# Mutating a minibinder against a Campylobacter capsular biosynthesis protein

The target is a capsular biosynthesis protein from Campylobacter, possibly just one domain of it.

Target sequence: MQKPKIAVGFIGMLRGDWENNLANLIKDISSQYNADYFIASWNSISHFPGMNTGVANWTHKLLSLEFNKKFPAPKEVADKVLFYKYFPKVYKELSYAYEELGIDKQKLCKKMFSISSKIKNISLESQAYLSLHLVAGEYSYYLSNKVFRLIENYETMVKIRYDYIFLIRIDSQINDMGLKKFI

The site includes a strand (N121 to L124), helical residues on one side (among them K105, C109 and F113), and another helical stretch (K146 to V158) followed by K159. The binder is a 90-residue minibinder whose first strand pairs with the target strand.

Starting design: MSPNRVVVGSTGIELGDTYLNFAMAQEGDRYEVVVQFGRPGRKPVNRRKEVSKEQFNRILAIFERFLAAQDYSPEAMERFVEEVLAVLDE

Nothing here is measured: all structures and outcomes are computed predictions. Each step mutates the template, meaning the best design so far, and is compared with it.

## Step 1: E83Q

It is through E83Q that the binder is first modified, and its predicted affinity rises. The mutation removes a negative charge from the binder's second helix. Neither glutamate nor glutamine makes a steady contact with the target, so the contacts do not explain the gain. E83Q joins the template.

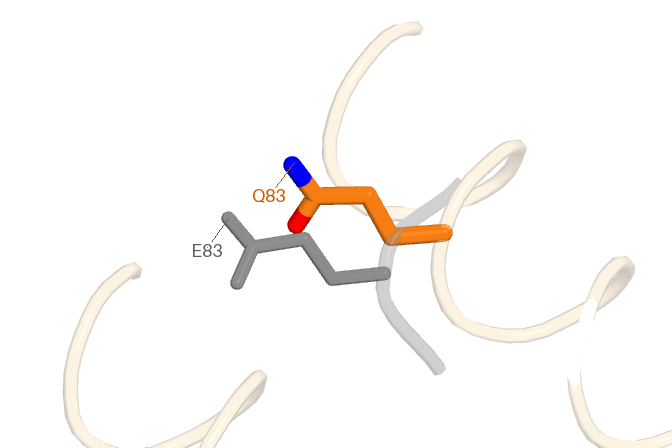
Close-up of E83Q, with the old side chain gray and the new one orange; target residues, blue in these close-ups, are too distant to appear. Here and below, any dashes link polar atoms that lie close in one sampled model; the description keeps to bonds found in a majority of the models.

## Step 2: T11I

The T11I variant's predicted affinity increases. In the binder's first strand, threonine only grazes target F113 and K120. Isoleucine rests against F113, and binder I13 picks up a contact with target C109. Both side chains are β-branched and suit a strand, but isoleucine is larger and nonpolar, which probably makes it the better partner for an aromatic ring. The template now carries T11I/E83Q.

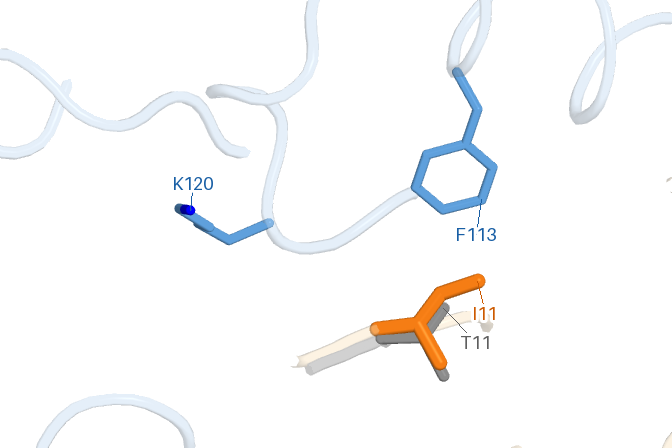
T11I beside target F113 and K120.

## Step 3: L67I

When L67I is modeled, the complex is about as stable as before. Position 67 lies in the binder's first helix, and neither isomer has a lasting contact with the target, consistent with the lack of effect. The template keeps L67.

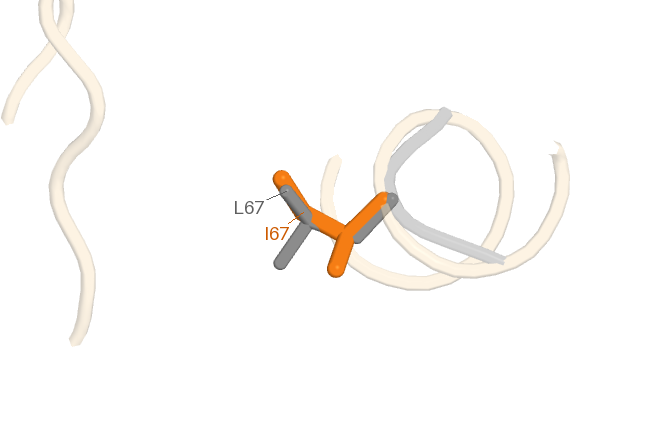
L67I, with no target residue near enough to draw.

## Step 4: E64R

Against the template, E64R roughly ties on predicted affinity. This reverses a charge in the same helix, again without a steady target contact before or after. Binder I13 loses its contact with target C109 at no evident cost, suggesting that this contact is marginal. E64 stays.

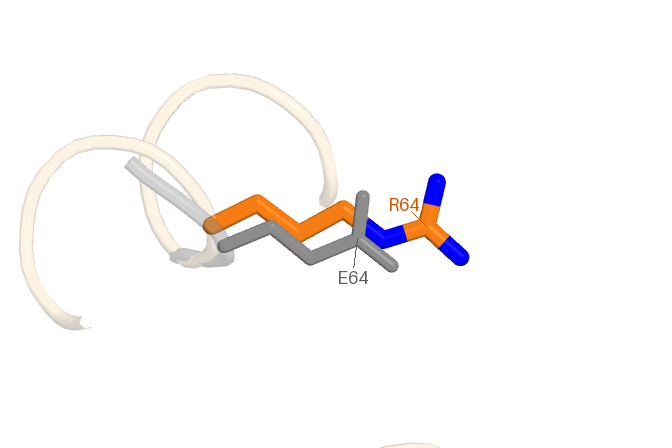
E64R, with no target residue in range.

## Step 5: L15N

For L15N, we'd expect binding to be far weaker than the template's. L15, at the end of the binder's first strand, nestles against target K105, Q106, C109 and L124. With asparagine, no reliable bound arrangement emerges. The likely reason is that this patch, including the hydrocarbon portions of its polar side chains, needs a nonpolar partner. L15 is retained.

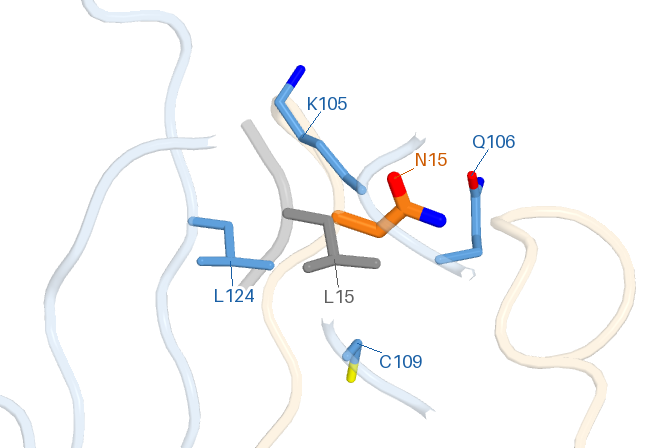
L15N overlaid on the template's pose, with target K105, Q106, C109 and L124.

## Step 6: V7M

With V7M, predicted affinity falls sharply. V7, early in the binder's first strand, sits against target V158, whereas the methionine variant cannot be placed with confidence. Both residues are hydrophobic, so shape is the probable issue: methionine is longer, more flexible and lacks valine's strand-favoring branch. The template keeps V7.

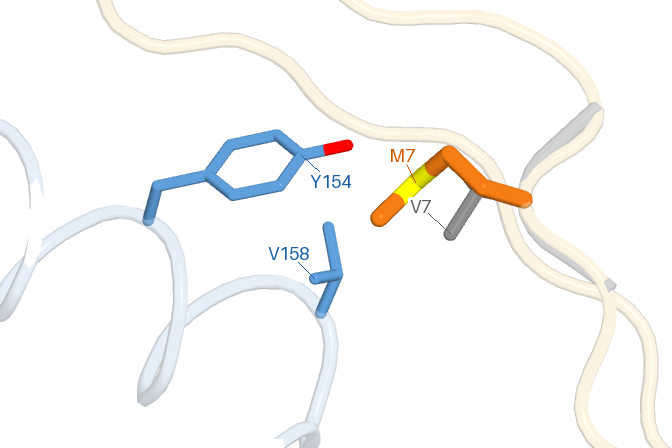
V7M superimposed on the template's pose, near target Y154 and V158.

## Step 7: N21P

The N21P variant's computed affinity decreases greatly. From the binder's second strand, N21 hydrogen-bonds to target N121 and lies against M157. The proline variant has no convincing bound pose. Proline lacks the side-chain amide, and its ring removes the backbone NH, so it may both forfeit the hydrogen bond and distort the strand. It is not adopted.

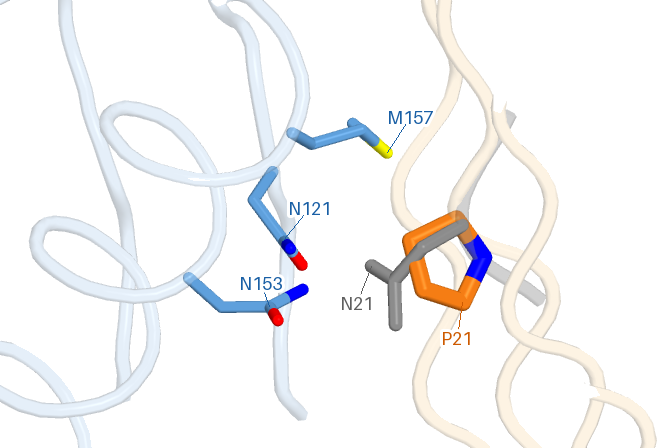
N21P laid onto the template's pose, with target N121, N153 and M157.

## Step 8: N21R

When N21R is modeled, the complex is strongly destabilized. The template's contacts with target N121 and M157 again give way to an uncertain pose. Arginine fits a strand and can donate hydrogen bonds, but it is long and charged. Together with proline, it suggests that the position needs a compact, neutral polar group on a regular backbone. N21 stays.

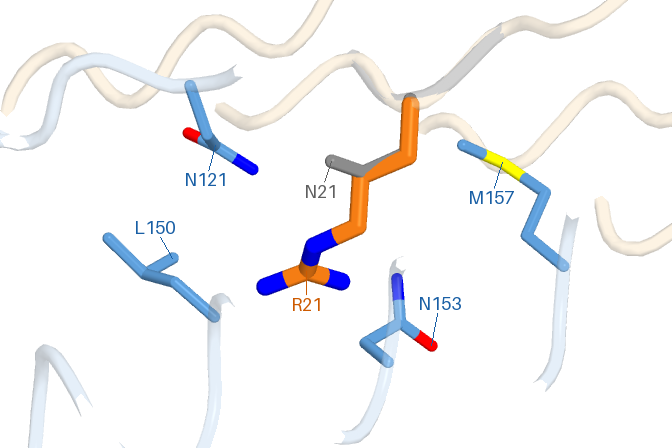
N21R laid onto the template's pose, with target N121, L150, N153 and M157.

## Step 9: I13F

Against the template, I13F loses on predicted affinity. I13, in the binder's first strand, contacts target C109 and F113. Phenylalanine keeps both and adds a backbone hydrogen bond to target N121, but binder Y72 no longer reaches C109. The ring may fit less well and disturb its neighbors. I13 remains.

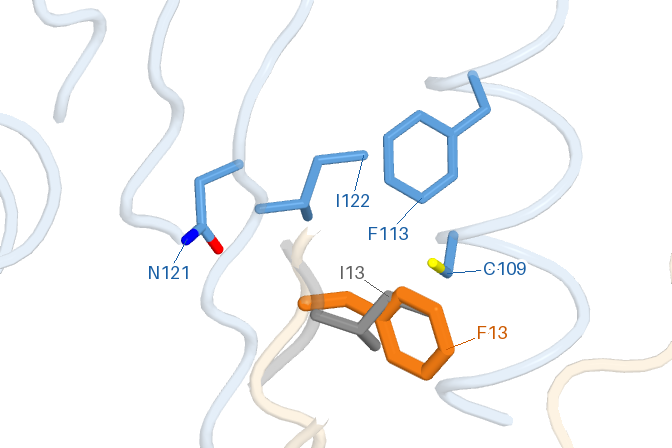
I13F among target C109, F113, N121 and I122.

## Step 10: I13A

For I13A, we'd expect much weaker binding than the template's. Alanine also makes the backbone hydrogen bond to target N121, but loses the packing on C109 and F113. The binder shifts, its Y72 leaves C109, and its Q36 loses a hydrogen bond to target N153. A methyl group seems too small to hold this region in place. The template is unchanged.

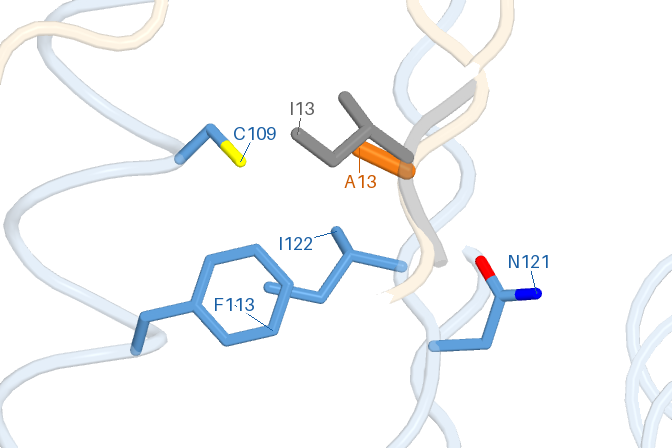
I13A with target C109, F113, N121 and I122.

## Step 11: E32L

With E32L, predicted affinity drops steeply. E32, in the binder's third strand, forms a salt bridge with target K159; the leucine variant yields no trustworthy pose. Binder R5 and R48 also lie near K159, so the glutamate plausibly offsets a cluster of positive charge, which leucine cannot do. E32 is kept.

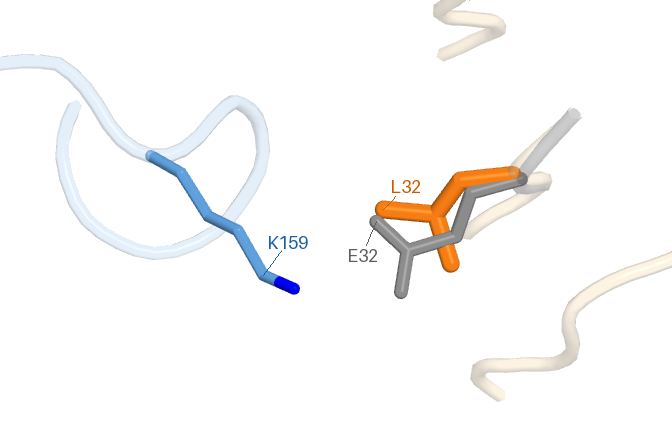
E32L overlaid on the template's pose, beside target K159.

## Step 12: R5Q

The R5Q variant's predicted affinity is roughly maintained. R5, in the binder's N-terminal loop, hydrogen-bonds to the backbone of target V158 and leans on K159 despite their like charges. Glutamine preserves the hydrogen bond while shedding both the repulsion and the packing, effects that may cancel. The contact between binder I13 and target C109 also lapses again. R5 stays.

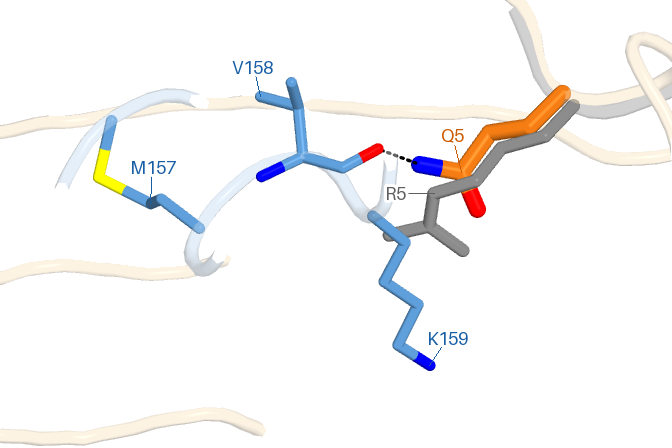
R5Q near target M157, V158 and K159.

## Step 13: S10F

When S10F is modeled, the stability of the complex is essentially unaffected. Serine, in the binder's first strand, only brushes target K120 and Y154. Phenylalanine presses against both, as well as M157 and V158, and binder Q36 gains a contact with M157 as A23 loses one. The cost of accommodating the ring may offset its packing; a broader contact surface need not improve a prediction. The template keeps S10.

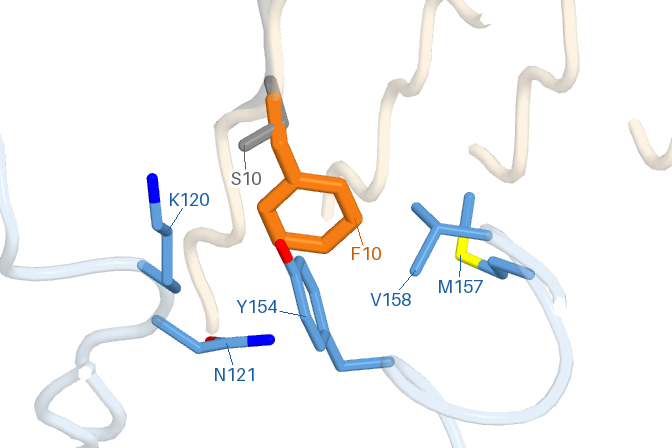
S10F with target K120, N121, Y154, M157 and V158.

## Step 14: I13W

Against the template, I13W loses heavily on predicted affinity. Tryptophan retains isoleucine's contacts with target C109 and F113, reaches I122, and makes the backbone hydrogen bond to N121. These contacts alone do not explain the loss. The series suggests a size optimum, with alanine too small, phenylalanine too large and tryptophan larger still. I13 stays.

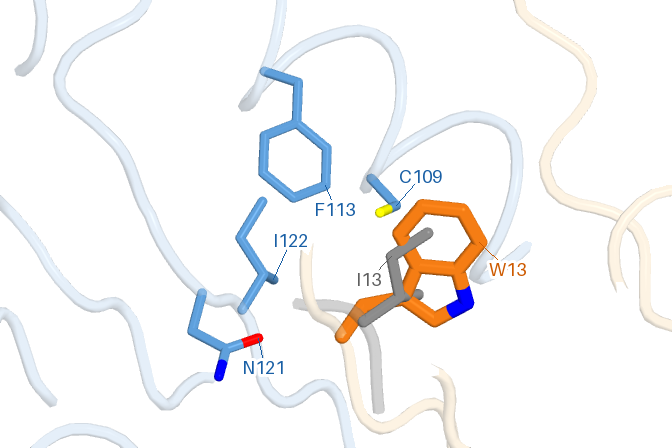
I13W among target C109, F113, N121 and I122.

## Step 15: L15K

For L15K, we'd expect binding far below the template's. Leucine's packing against target K105, Q106, C109 and L124 is replaced by no dependable pose. As with asparagine, a polar group probably suits this patch poorly, and lysine may also be repelled by K105. L15 is retained.

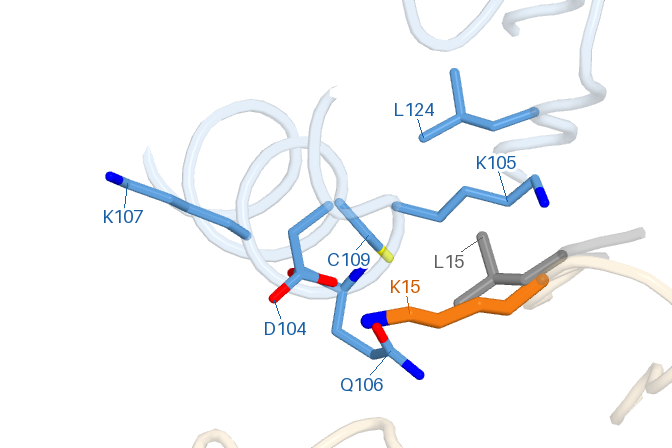
L15K superimposed on the template's pose, with target D104, K105, Q106, K107, C109 and L124.

## The resulting design

The best design is T11I/E83Q. It is predicted to bind far better than the start, with a confidently modeled interface.

Final sequence: MSPNRVVVGSIGIELGDTYLNFAMAQEGDRYEVVVQFGRPGRKPVNRRKEVSKEQFNRILAIFERFLAAQDYSPEAMERFVEQVLAVLDE

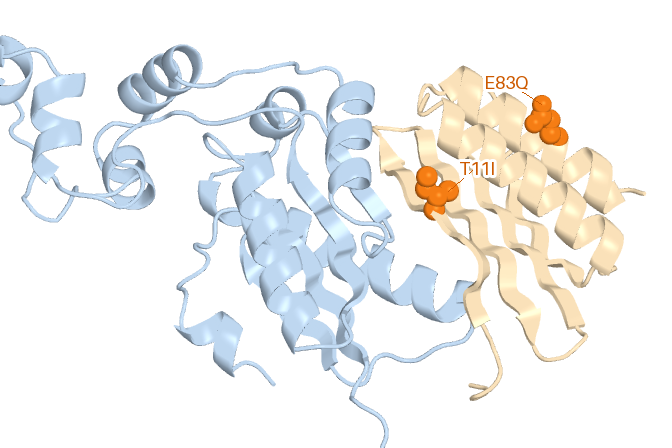
The final complex, with the target pale blue, the binder pale orange and the side chains that differ from the start as orange spheres.

## What the predictions favor

The modeled interface centers on strand pairing: the backbones of binder G12, E14 and G16 hydrogen-bond to target K120, I122 and L124. Binder E14 also forms a salt bridge with target K146, and Y72 lies across Q106, C109, K110 and F113, though none of these binder residues is varied here.

Along the binder's first strand, the predictions favor branched aliphatic side chains: valine at 7 against target V158, isoleucine at 11 and 13 against F113, and leucine at 15 against C109 and L124. In the neighboring strands, they favor asparagine at 21 for target N121 and glutamate at 32 for K159. Glutamine at 83 helps for reasons the contacts leave open, while positions 5, 10, 64 and 67 tolerate the substitutions tried.

The predictions argue against methionine at 7, very small or aromatic residues at 13, polar or charged residues at 15, proline or arginine at 21, and a hydrophobic replacement for the acid at 32.